# A helical minibinder on a head GIN domain

The starting design is a 64-residue minibinder that lays two helices across strands and loops of its target, the head GIN domain of a putative auto-transporter adhesin from Chryseolinea. All structures and binding effects here are inferred by computation, and none is measured.

Target: MTTLFRILALIALLYLTEGIQKAVGQPVKQARSVKFFENVVLETSDHTVVQIHECKTAGVAIKADAAWIDKIKTSVSGTTLTVHVDEKNADDGNVEICIQLPILRKISLNGGGYVQVIDGNLGADLETSITGGGRIKFEEKSHVQNLFGRVSGGGTVEALNLMSEKASILIVGGGEVMLQVHEALEGKIIGGGNILYEGDPQVSSQISGGGRVASRYSLFPAL

Starting design: SDEEEIARLFAELVRAHERVHDFVDAHGLGPYTPEQQAEFNRLYREWSAAGRAFFRRRREVRAR

The predicted pose of the binder on its target:
């Protein structure tokens, strides 16, 4: 009697201890069943890292603390994937999201975090936008015909490895866009943001505030 | 083929861009000597020309 009760109590304590360890910091991975998409909307936090890859099949995988992973919502409406990370408390763990798709046409980052477009079959046109303080970086050498960029807030788009024929960029606030453009750049800034370009495009700009549209390098014609 | 030509022009564009970045990695953003400035300008113009060639050919192929 007493010995059996003590054994059952120890077994129950081990289950409780295991549950606590899982909640505190044991990350889990979860594949999400999603329909086809070509557009990505991320509603994410500063602790979120997103990687985007080219793949024949659309897919989403998430790595997060077991206590948090069910608070990360994924859905597809039309051809738009939305990933939403719920409001966090002070104990929020890191969130890693891997997204794969055949062609990326639009990436929107609403909030914080860091989005890496690792590789991709980009369409002829790409829309990239940030609302908030997050960061989007295009890592592998790639190209588009038209790049449309928008930053509202203090976020950063790093697109130096994305070779664009034409680009149209809007910044509202203090954000930054760095890009490579070869034929034409239209830039608009409201506030103190920066559009920094490489290439030798025709440049048209409208600046209201202390921002700038400038070459990343001083090219001095004819010495 | 058109695809092979596009890939070749893109590889040339990528290489030209890397040469500009390699120069900046080696010499910083300036100030440059007159010789360094002439070399930077040459690398930048070569890159600009490679970009225009690539995107011109892309447009021609898409228009077919």

Residue numbers up to 64 refer to the binder, and higher ones to the target. On helix 1, F10 rests against target K141, S142, H143 and M163, while H17 and H21 hydrogen-bond to E198. On helix 2, W47 lies over Q180 and H182, and R59 pairs with E165. Both helices contribute to a largely hydrophobic cluster around target Y217.

Each design is made from, and compared with, the template: the best design so far.

## Along the helical face

F55W is predicted to be unfavorable for binding. On helix 2, phenylalanine lies against target M163, S164, E165 and H182. Tryptophan reaches H143, V144 and Q145 but leaves M163, which suggests that the wider reach does not repay the lost methionine packing. F55 stays.

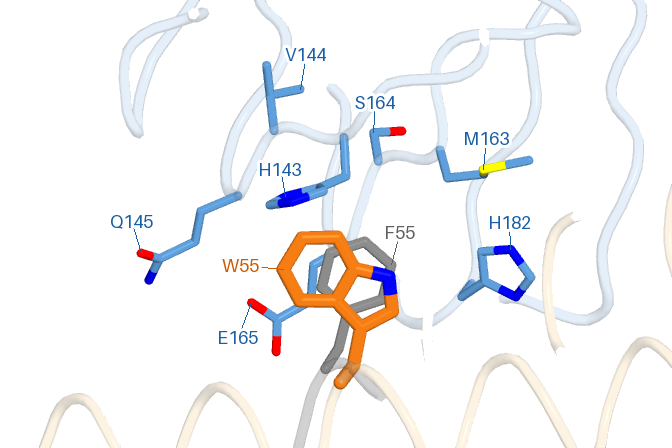
F55W beside target H143, M163, E165 and H182, with the old side chain gray, the new one orange and target residues blue. Dashes in these pictures mark polar contacts in a single prediction; a bond that most other predictions lack is treated as absent in the text.

Following F40A, G51V and F55Y, the complex shows greatly impaired binding in the prediction. No reliable placement emerges, so the new contacts are unknown. Alanine removes a ring from target Y217, valine may crowd H182, which G51 only grazes, and tyrosine adds a hydroxyl to the ring near M163. Any of these could be responsible, and none is kept.

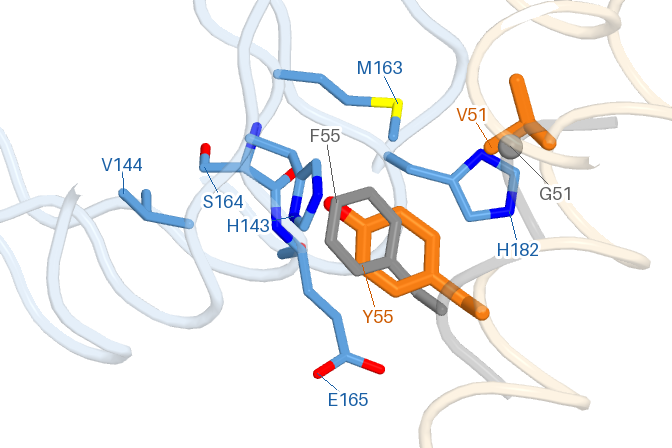
F55Y and G51V with target M163, S164, E165 and H182.

With H17R, A38M and S48V, the binder's modelled hold on the target is about unchanged. Arginine trades histidine's Q180 packing and E198 hydrogen bond for an E198 salt bridge and hydrogen bonds to N161 and the L160 backbone. V48 leans on D200, which serine hardly reaches, and position 38 has no lasting contact either way. The template stands.

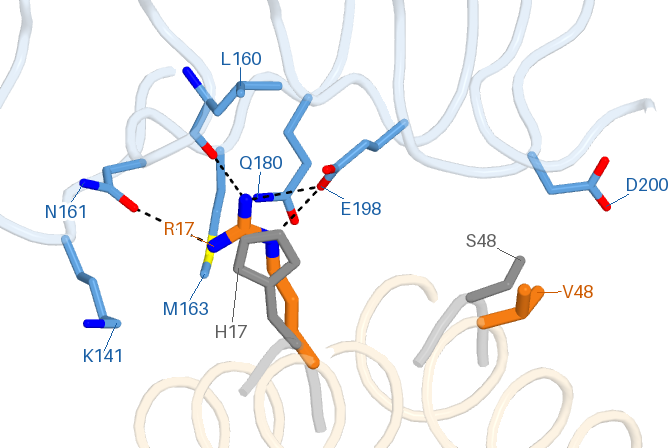
H17R and S48V with target L160, N161, E198 and D200.

With Y44F, the binder is predicted to bind about as tightly. The ring loses its hydrogen bond to the target G199 backbone, stays against G199 and Y217, and also meets D200 and L219. The hydroxyl seems dispensable, or new packing offsets its loss. The template retains Y44.

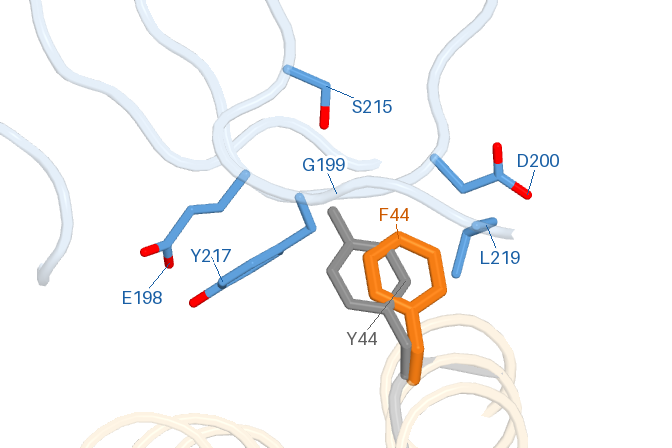
Y44F with target G199, D200, Y217 and L219.

## The target stretch from K141 to Q145

Together, F10W, R15A and E18D are computed to be strongly favorable for binding. W10 covers the same patch as phenylalanine, target K141 to H143 and M163, with a larger ring. D18 forms a salt bridge with K141, which the longer glutamate only brushes. Position 15 stays off the target, although alanine generally suits a helix. Packing and charge pairing may both help, but their shares cannot be separated. All three changes enter the template.

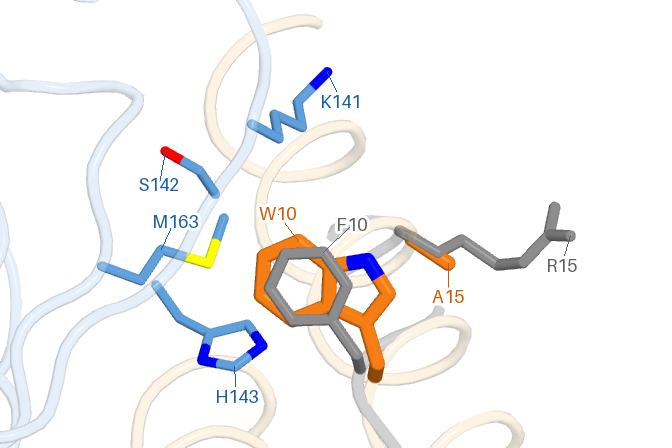
F10W and R15A with target K141, S142, H143 and M163.

Following V24I, P34E and R62D, the modelled complex shows severely impaired binding. I24 still meets target Y217, and E34 gives up proline's faint touch on A222. D62 preserves a hydrogen bond to Q145 but loses arginine's packing there and its salt bridge with E165. Reversing the charge near this acidic residue is a plausible cause, though it is not tested alone. The design is dropped.

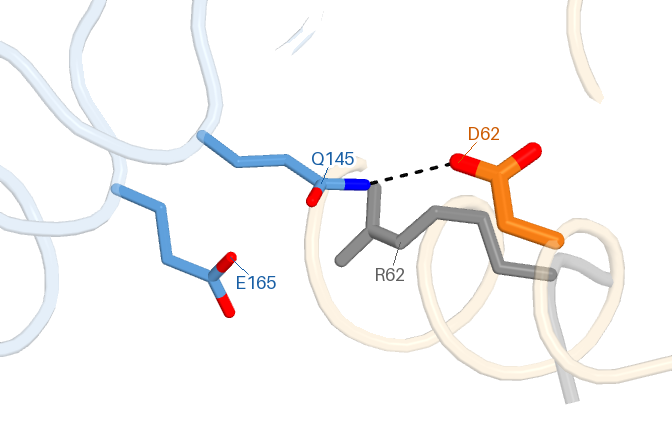
R62D with target Q145 and E165.

## Around target Q180, E198 and Y217

With W47Y, the predicted hold on the target tightens. Tyrosine preserves tryptophan's hydrogen bond to Q180 and its packing against Q180, H182 and E198. It also touches G199 and bonds to its backbone, while binder H17 regains a hydrogen bond to E198. The smaller ring may let this region settle more comfortably. Y47 joins the template.

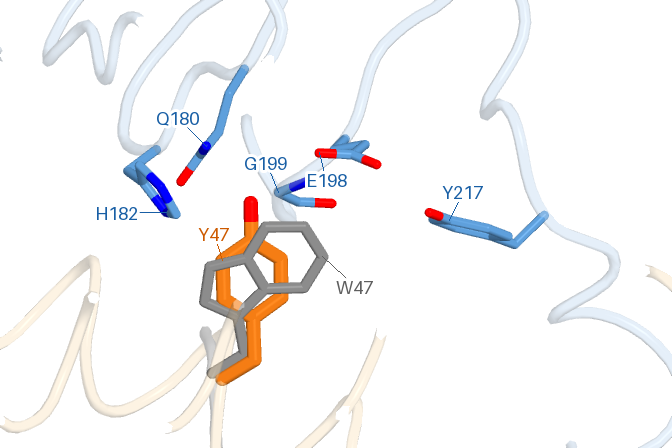
W47Y with target Q180, H182, E198 and G199.

With D18N, F40Y and Y47D, the binder appears in the computation to bind about as tightly. N18 replaces the K141 salt bridge with a hydrogen bond, and Y40 adds a bond to the Y217 backbone. D47 still bonds to Q180 but loses the ring's packing and puts a negative charge near E198. Gains may mask losses here, and the template does not change.

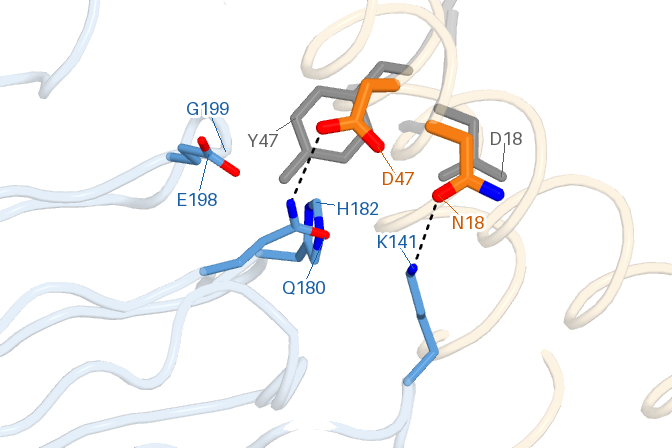
Y47D and D18N with target K141, Q180 and E198.

F40H is expected to be roughly neutral for binding. Phenylalanine contacts target Y217 and L219, whereas histidine meets only Y217. A smaller, more polar ring apparently suffices at this spot. F40 remains.

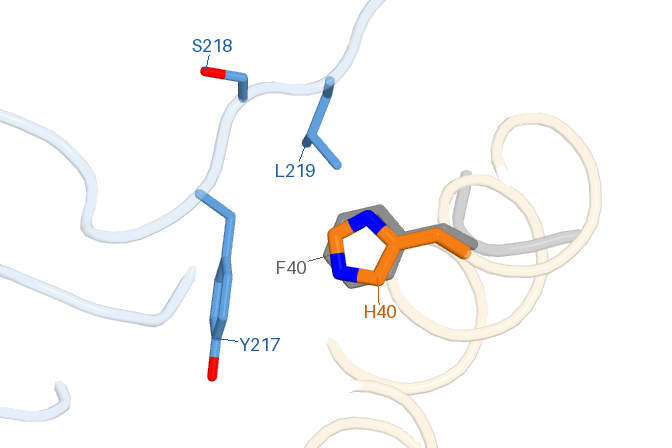
F40H with target Y217, S218 and L219.

Following H17K, the complex shows impaired binding in the model. Histidine hydrogen-bonds to target K141, Q180 and E198. Lysine retains the packing against M163 and Q180 but exchanges those bonds for an E198 salt bridge, and binder H21 loses its contacts with E198 and Y217. The charge pair seems a poor substitute for that network, so H17 stays.

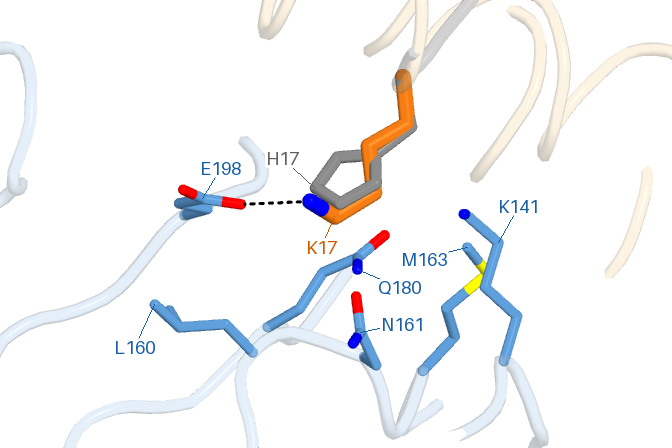
H17K with target K141, M163, Q180 and E198.

With H17R, H21S and G51A, the computed hold loosens sharply. R17 again reaches target L160, N161 and E198, but S21 loses histidine's bonds to E198 and Y217. A51 presses on H182, and binder Y47 leaves G199. Since H17R is tolerated in an earlier combination, suspicion falls on positions 21 and 51, without isolating either. None of these changes is adopted.

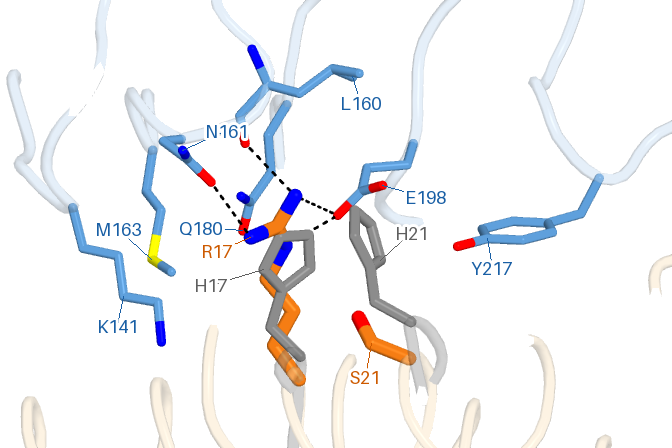
H17R and H21S with target L160, N161, E198 and Y217.

With Y47T, the binder is modelled to bind about as tightly. Threonine only skims target Q180 and H182, giving up tyrosine's packing and hydrogen bonds, so these contacts do not explain the result. It hints that W47Y helps more by removing tryptophan's bulk than by adding a bond. The template keeps Y47.

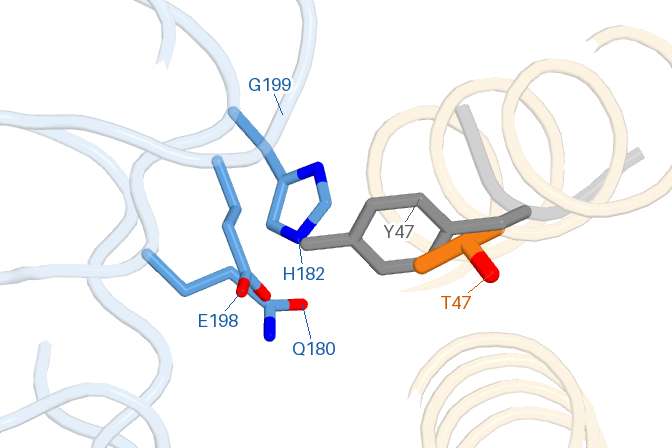
Y47T with target Q180, H182, E198 and G199.

## The arginines of helix 2

R58M is predicted to be favorable for binding. Arginine lies against target H143, whereas methionine scarcely reaches it, and binder H21 loses its hydrogen bond to Y217. Nothing in these contacts accounts for the gain. M58 is carried into the template.

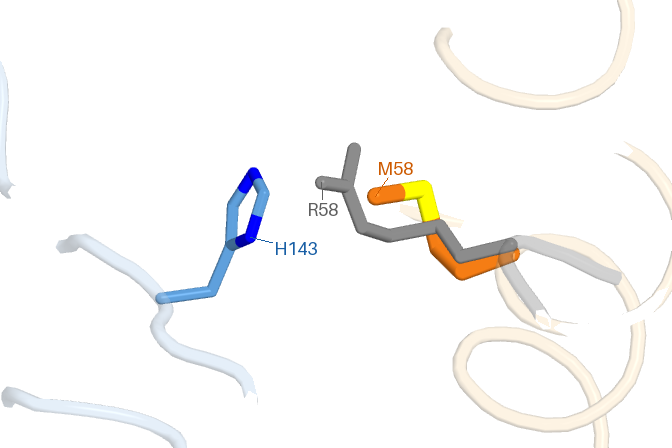
R58M with target H143.

Following R52L, the computed complex shows impaired binding. Arginine forms a salt bridge with target D200, while leucine merely brushes H182 and E183. The lost charge pair is the likely cost, and R52 stays.

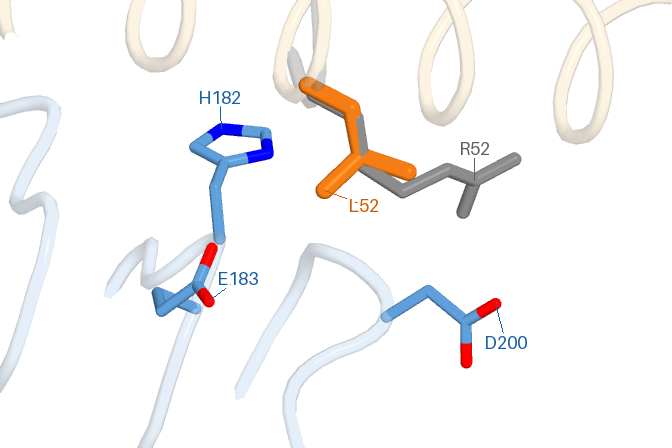
R52L with target H182, E183 and D200.

With R52D, the predicted hold loosens greatly. The binder cannot be placed with confidence, so the explanation rests on chemistry: aspartate removes the salt bridge and would probably repel target D200. This fits the order at position 52, where positive outperforms neutral and negative fares worst. The change is discarded.

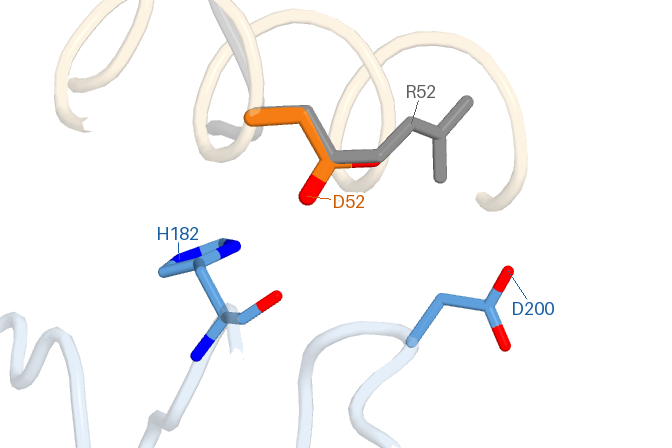
R52D laid onto the template's pose, with target H182 and D200.

## The whole interface

The best design overall carries F10W, R15A, E18D, W47Y and R58M, and is predicted to bind far better than the start.

Final design: SDEEEIARLWAELVAAHDRVHDFVDAHGLGPYTPEQQAEFNRLYREYSAAGRAFFRRMREVRAR

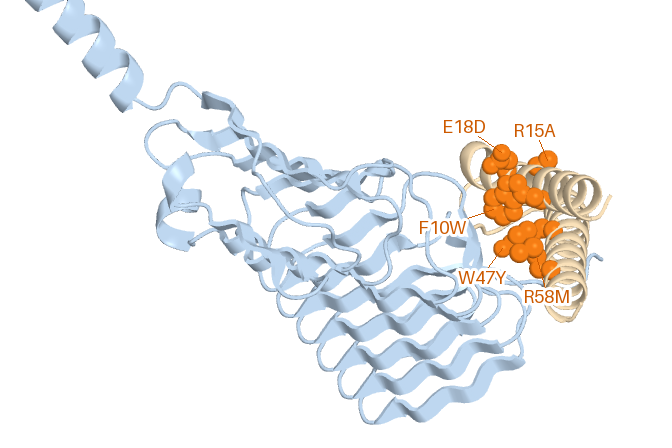
The final complex, with the target pale blue, the binder pale orange and side chains that differ from the start as orange spheres.

On helix 1, the predictions favor tryptophan at 10 against target K141 to H143 and M163, and aspartate at 18 beside K141, though their benefit is seen only jointly with A15. They also favor keeping histidines at 17 and 21 to hydrogen-bond with E198.

On helix 2, they favor arginine at 52 opposite D200, phenylalanine over tryptophan at 55, and methionine over arginine at 58. Position 47 does better with tyrosine than tryptophan and also accepts threonine. Around target Y217, the rings at 40 and 44 tolerate shifts in polarity.

The predictions argue against lysine at 17 and against leucine or, especially, aspartate at 52. Less certainly, because the evidence comes from combined changes, they discourage enlarging G51, trimming H21 or F40 to a small side chain, and placing an acid at 62 near target E165.